# Fitting a minibinder to an ADF-H domain

The target is an ADF-H domain-containing protein from Saccharomycetales, possibly a single domain of it, and the binder has 72 residues.

Target sequence: MSNALYSFSEETLQKLRKFRFGSARSDDVQALIYQIDKTTYEIKLDESAESPITSIEELVEELPDNSPRYVVLSYPITLKDGRKSSPLVLVYWLPPTSTQSLRMLYAAALELIREKAGVSKLIEIDDEEDFEDIEEKVL

Starting design: DPNRVPFLSPEERRVYLARMRRFFAGALEELDARIRSGEDPRRRARMTELAELFLATGNLAYTLEFLRIFNQ

Backbone model:
Amino acid sequence: MSNALYSFSEETLQKLRKFRFGSARSDDVQALIYQIDKTTYEIKLDESAESPITSIEELVEELPDNSPRYVVLSYPITLKDGRKSSPLVLVYWLPPTSTQSLRMLYAAALELIREKAGVSKLIEIDDEEDFEDIEEKVL
Amino acid sequence: DPNRVPFLSPEERRVYLARMRRFFAGALEELDARIRSGEDPRRRARMTELAELFLATGNLAYTLEFLRIFNQ
Repeated sequence: MSNALYSFSEETLQKLRKFRFGSARSDDVQALIYQIDKTTYEIKLDESAESPITSIEELVEELPDNSPRYVVLSYPITLKDGRKSSPLVLVYWLPPTSTQSLRMLYAAALELIREKAGVSKLIEIDDEEDFEDIEEKVL
Repeated sequence: DPNRVPFLSPEERRVYLARMRRFFAGALEELDARIRSGEDPRRRARMTELAELFLATGNLAYTLEFLRIFNQ
């Protein structure tokens, strides 16, 4: 049968855990971009971007236009009653120009990374303009 | 087992499996176009079997083998 397996390094798992705890204490947008190594199937930080990303504008600039990504996004919001909340969501970046092979590679592992990131809310985005409504989507 | 889909609520599982069925179908449609252009048709049956094995078991090894064959 198949010898291929998805994997996460201990470093990746620790960074996800640290991000979850640290983001809850920040007043700033923070994001980590994750990718899948097509040769090893390792799910790992996309090192082409300086991390963490600290604005939606920067995030949109760093996302590739022809390949999926997973984005772990912390989005601080001040609620109507004045309380602060920092929703932690997984953004599934799935541009329509991605190949079928890449779309399947990422779709299959989606629930694995959602579990490891400790995130309950999933937001699919396939166009940069969909980030304009991000505040409504994270709620 | 890191390659078994984690426990999901019934609603989460339904959504996840619907997405996976759509992607399996899309890959098979793309393969059918390649077959019409002269590629070996024998991969089609094995890929269908692997998709069914994943749907029955949740074991992502089947999905990755499906993808490996698709990329040949």

The binder lays its first and third helices against the target's helical stretch from Q100 to E115, while its opening loop reaches the target's L5, Y6, E111 and E115. All structures and outcomes here are computed, not measured. Each step alters binder positions in the working design, the best so far.

## E to S at position 12, F to E at position 70

With these changes, the predicted binding seems far weaker than the starting design's. Binder E12 in helix 1 had a salt bridge to target R114, and F70 in helix 3 rested against target Q100 and S101. The variant cannot be placed reliably, and the two effects cannot be separated. Both changes are dropped.

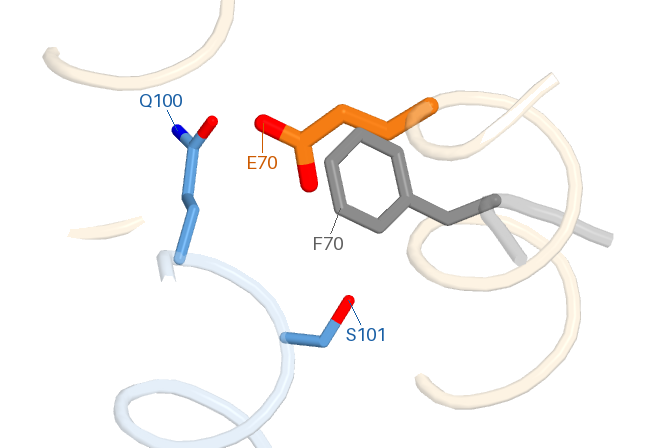
F to E at position 70 beside target Q100 and S101, with the old side chain gray, the new one orange and target residues blue. Each close-up shows one of several predicted models, with close polar atoms joined by dashes; some don't hold up in repeat predictions, and the text doesn't count them.

## N to F at position 3

For N to F, the prediction is a large setback. In the opening loop, N3 touched target L5 and Y6 and hydrogen-bonded to the Y6 backbone. A bulky ring without polar atoms may suit this exposed backbone poorly, although no dependable complex emerges to confirm it. N3 stays.

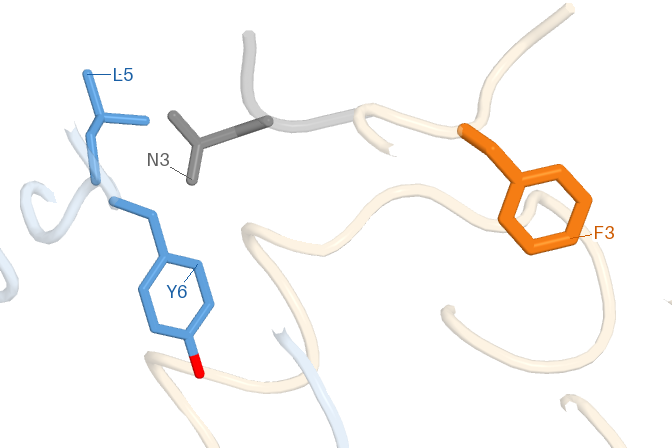
N to F at position 3, laid onto the earlier design's pose, near target L5 and Y6.

## L to Y at position 60, L to W at position 64

The doubly aromatic variant is dropped, with far poorer predicted binding. On helix 3, L60 fitted against target Y6, A108 and L112, and L64 against target A4, L5, Y6 and Y41. The variant's placement is uncertain; one or both larger rings may crowd this mostly nonpolar patch.

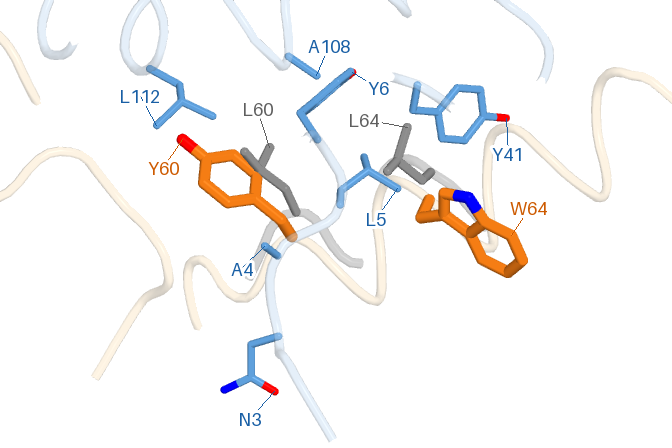
L to Y at position 60 and L to W at position 64, near target L5, Y6, Y41, A108 and L112.

## Y to M at position 16

Modelling Y to M suggests much weaker binding. Y16 in helix 1 hydrogen-bonded to the backbone of target A108 and lay against target E111. Methionine lacks both hydroxyl and ring, which plausibly explains why no convincing arrangement is found. Y16 is retained.

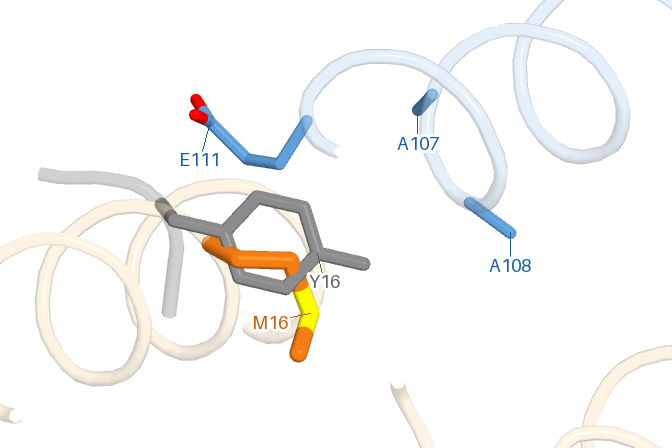
Y to M at position 16, with target A107, A108 and E111.

## L to A at position 8, E to A at position 12

The double alanine variant appears, by prediction, to bind more strongly, and becomes the working design. Binder L8 lay against target E111 and E12 paired with target R114; the alanines only graze this area. Binder V5 and F7 now meet target E111 and P6 reaches target L112, while binder N3 loses its hold on target Y6. Trimming may let the loop resettle, though neither change can be credited alone.

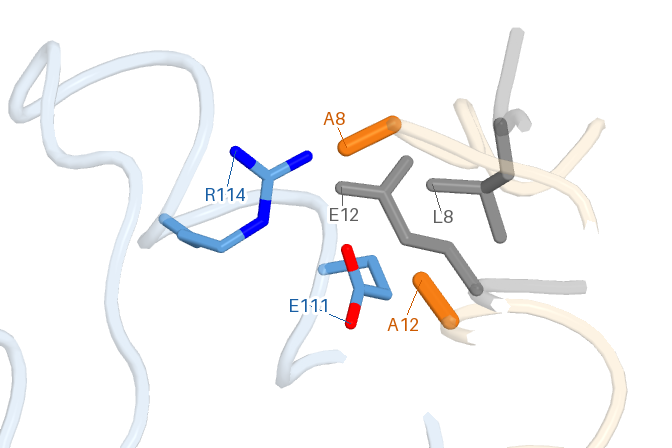
L to A at position 8 and E to A at position 12, near target E111 and R114.

## F to R at position 7

F to R amounts to a predicted setback. The loop's F7 lay against target E111, whereas arginine makes no lasting contact despite its complementary charge. Binder N3 regains its hydrogen bond to target Y6, apparently too little compensation for the ring. F7 stays.

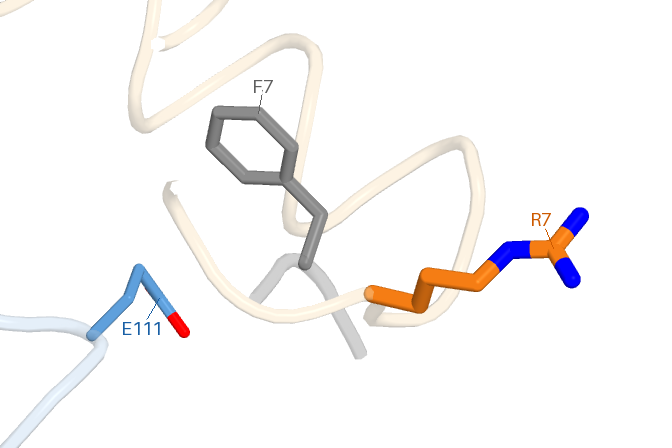
F to R at position 7, beside target E111.

## N to Q at position 3, R to Y at position 19

This variant brings neither gain nor loss in predicted binding and is not adopted. Binder N3 hydrogen-bonded to the target backbone at N3 and L5; glutamine bonds at target Y6 instead. In helix 1, tyrosine keeps R19's contact with target Y92 but forfeits target A107 and the salt bridge to target E124. Binder T63 and E65 gain contacts while F7 loses its own, so the effects may cancel.

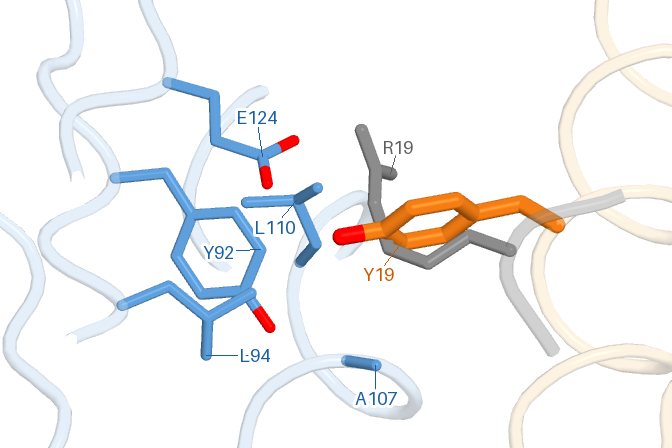
R to Y at position 19, among target Y92, A107, L110 and E124.

## A to P at position 8

Calculation for A to P suggests essentially unchanged binding. Like alanine, proline only brushes target E111 and R114, so this loop position seems to contribute little directly. The working design keeps A8.

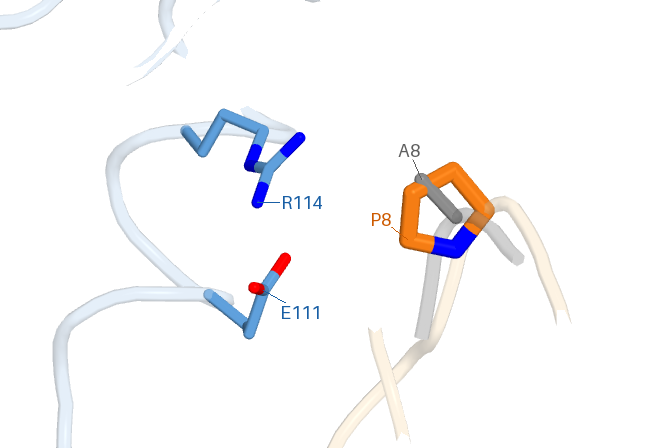
A to P at position 8, near target E111 and R114.

## A to R at position 61

It seems from the prediction that A to R strengthens binding, and the change is carried forward. Both residues at this helix 3 position scarcely reach target L5, and binder R19 slips away from target A107. The contacts do not explain the gain.

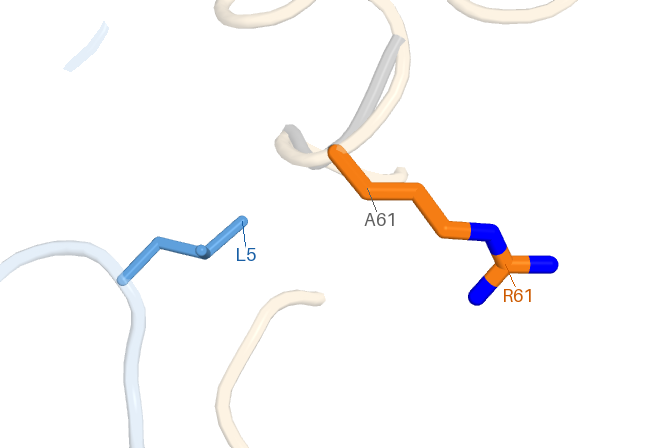
A to R at position 61, near target L5.

## G to R at position 26

G to R comes out as a neutral change in the prediction. Glycine in helix 1 hardly met target Q100. Arginine brings a positive charge near target R103, and binder F23 loses its backbone hydrogen bond to target Q100. Neither looks helpful, yet no net cost appears. G26 remains.

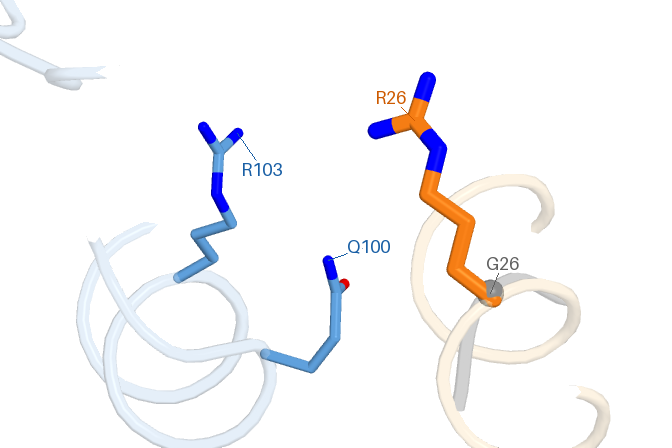
G to R at position 26, with target Q100 and R103.

## R to V at position 19, M to D at position 20

This variant is discarded, its predicted binding being far worse. Binder R19 touched target L110 and paired with target E124, while M20 covered target A107 and A108. No trustworthy pose results. Burying a carboxylate against alanines is usually costly, but the valine may share the blame.

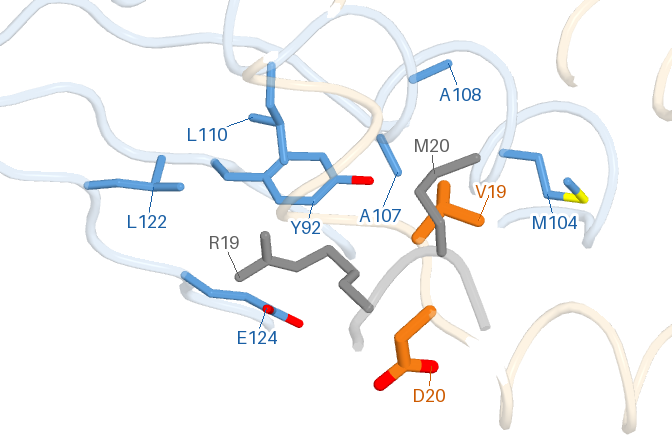
R to V at position 19 and M to D at position 20, laid onto the earlier design's pose, near target A107, A108, L110 and E124.

## P to A at position 6

Modelling P to A points to poorer binding. The loop's proline nestled against target E111, L112 and E115; alanine only skims E111. Binder L60 also loses target L112 and L64 loses target Y6, although binder R19 and R22 gain contacts. The rigid ring probably helps seat both the loop and helix 3, and it is kept.

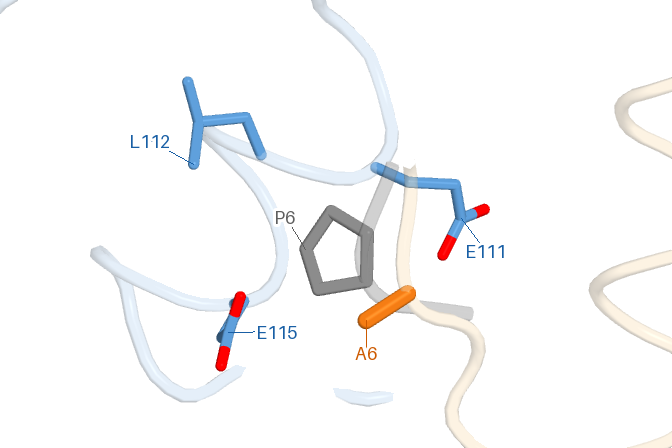
P to A at position 6, with target E111, L112 and E115.

## F to V at position 66, F to I at position 70

The variant with both changes is expected to bind far less strongly. V66 still touches target M104, as F66 did, but I70 leaves target Q100 and S101 for M104. Binder N3 and L64 also lose contacts. The smaller, branched side chains may cover this surface less well, and both phenylalanines stay.

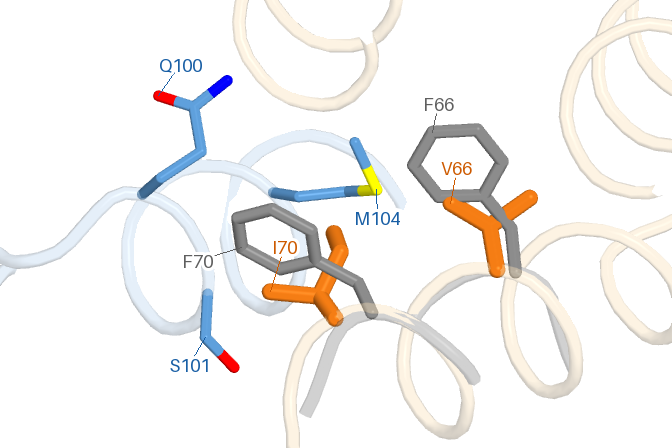
F to V at position 66 and F to I at position 70, near target Q100, S101 and M104.

## R to W at position 19, F to W at position 66

Together, the tryptophans are a large predicted setback and are dropped. W19 keeps R19's contact with target L110, and binder R22 takes over the salt bridge to target E124. W66, like F66, meets target M104. However, binder F23 shifts toward target Y92, losing target M104 and Q100, which suggests that added bulk disturbs the fit.

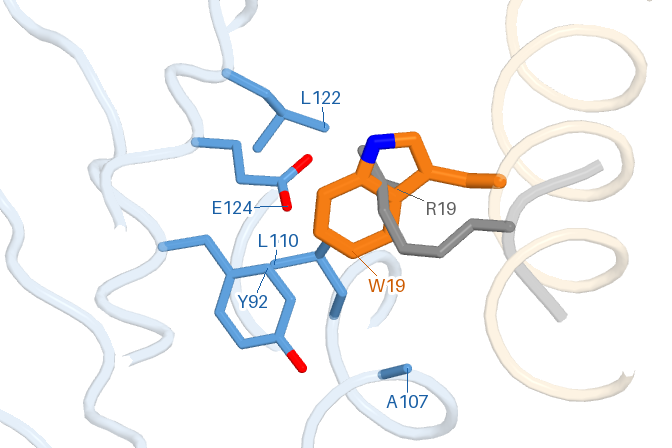
R to W at position 19, among target Y92, L110, L122 and E124.

## N to F at position 3, Y to K at position 16

This variant is rejected, with much worse predicted binding and no reliable placement. Binder N3 had hydrogen-bonded to the backbone of target L5, and Y16 to that of target A108. Phenylalanine at position 3 was already damaging alone, so lysine's own effect cannot be read.

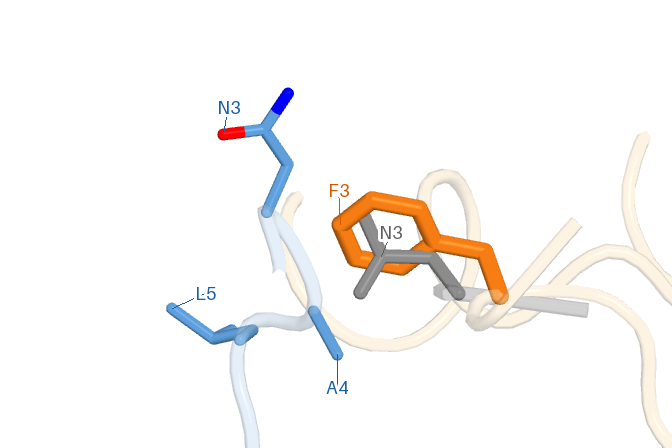
N to F at position 3, beside target N3, A4 and L5.

## A to Y at position 12, F to T at position 70

Calculation for this pair suggests far poorer binding. Where binder A12 just grazed target E111, tyrosine lies against target R114 and hydrogen-bonds to the backbone of target S120. Threonine gives up F70's contact with target Q100 and hardly reaches S101. That loss may outweigh the new contacts, though neither change is isolated. Neither is kept.

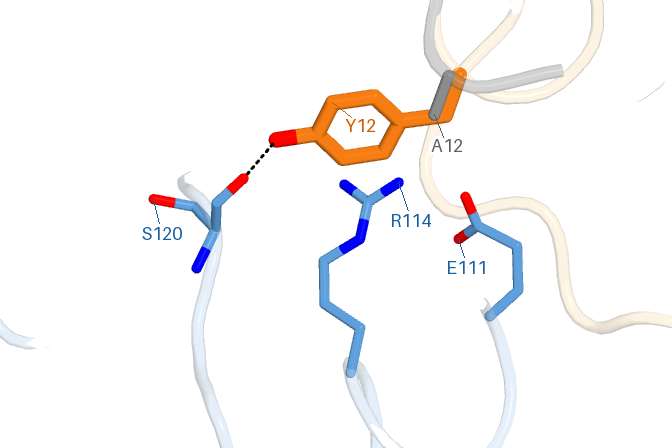
A to Y at position 12, with target E111, R114 and S120.

## F to E at position 23

F to E appears to strengthen predicted binding and enters the working design. F23 in helix 1 touched target L94, R103, M104 and A107. Glutamate gives up L94 and A107 but keeps the others, along with the backbone hydrogen bond to target Q100. It adds a side-chain hydrogen bond to Q100 and a salt bridge to R103, while binder R19 reaches target A107 and T63 reaches target M104. An acid probably suits this polar, positively charged spot better than a ring.

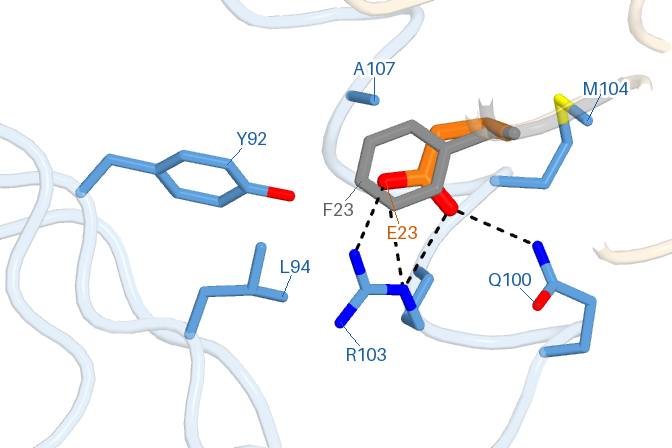
F to E at position 23, among target L94, Q100, R103, M104 and A107.

## What this target wants from a binder

The best design carries L to A at position 8, E to A at position 12, A to R at position 61 and F to E at position 23. Its modelled interface is confident, and its predicted binding is far better than at the start.

Final design: DPNRVPFASPEARRVYLARMRREFAGALEELDARIRSGEDPRRRARMTELAELFLATGNLRYTLEFLRIFNQ

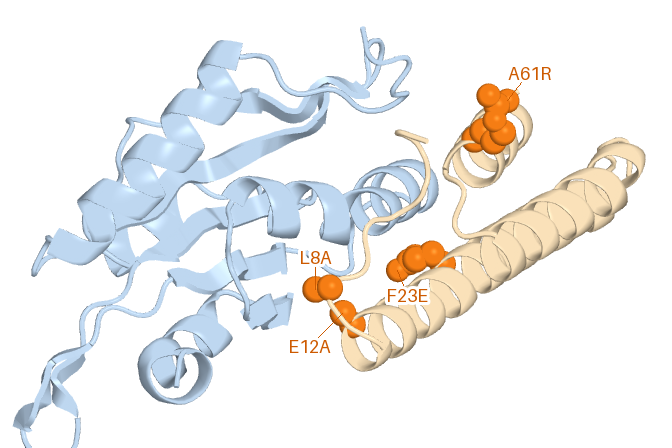
The whole final complex, with the target pale blue, the binder pale orange and side chains that differ from the start as orange spheres.

The predictions favor a nonpolar center with well-matched polar partners around it. Binder M20, F24, L60, L64, F66 and L67 cover the surface formed by target M104, L105, A107, A108, L112 and Y6, with F70 beside target Q100 and S101. Support for keeping positions 20, 60, 64, 66 and 70 as they are comes from paired changes, so their individual weights remain uncertain.

Single changes speak more clearly. They favor tyrosine at binder position 16 for the backbone of target A108, glutamate at 23 for target Q100 and R103, and proline at 6 and phenylalanine at 7 around target E111. Arginine at 61 is favored for reasons the contacts do not reveal. Position 3 appears to suit an amide, and alanines at 8 and 12 do well together. Arginine at 19 pairs with target E124, though tyrosine is tolerated there alongside glutamine at 3.

The predictions discourage phenylalanine at position 3, replacing the rings at 6, 7 and 16 and, more tentatively, putting bulkier aromatics or a charge into the center. A nearby opposite charge is not enough by itself: it seems to help where the side chain actually engages its partner, as binder E23 does with target R103.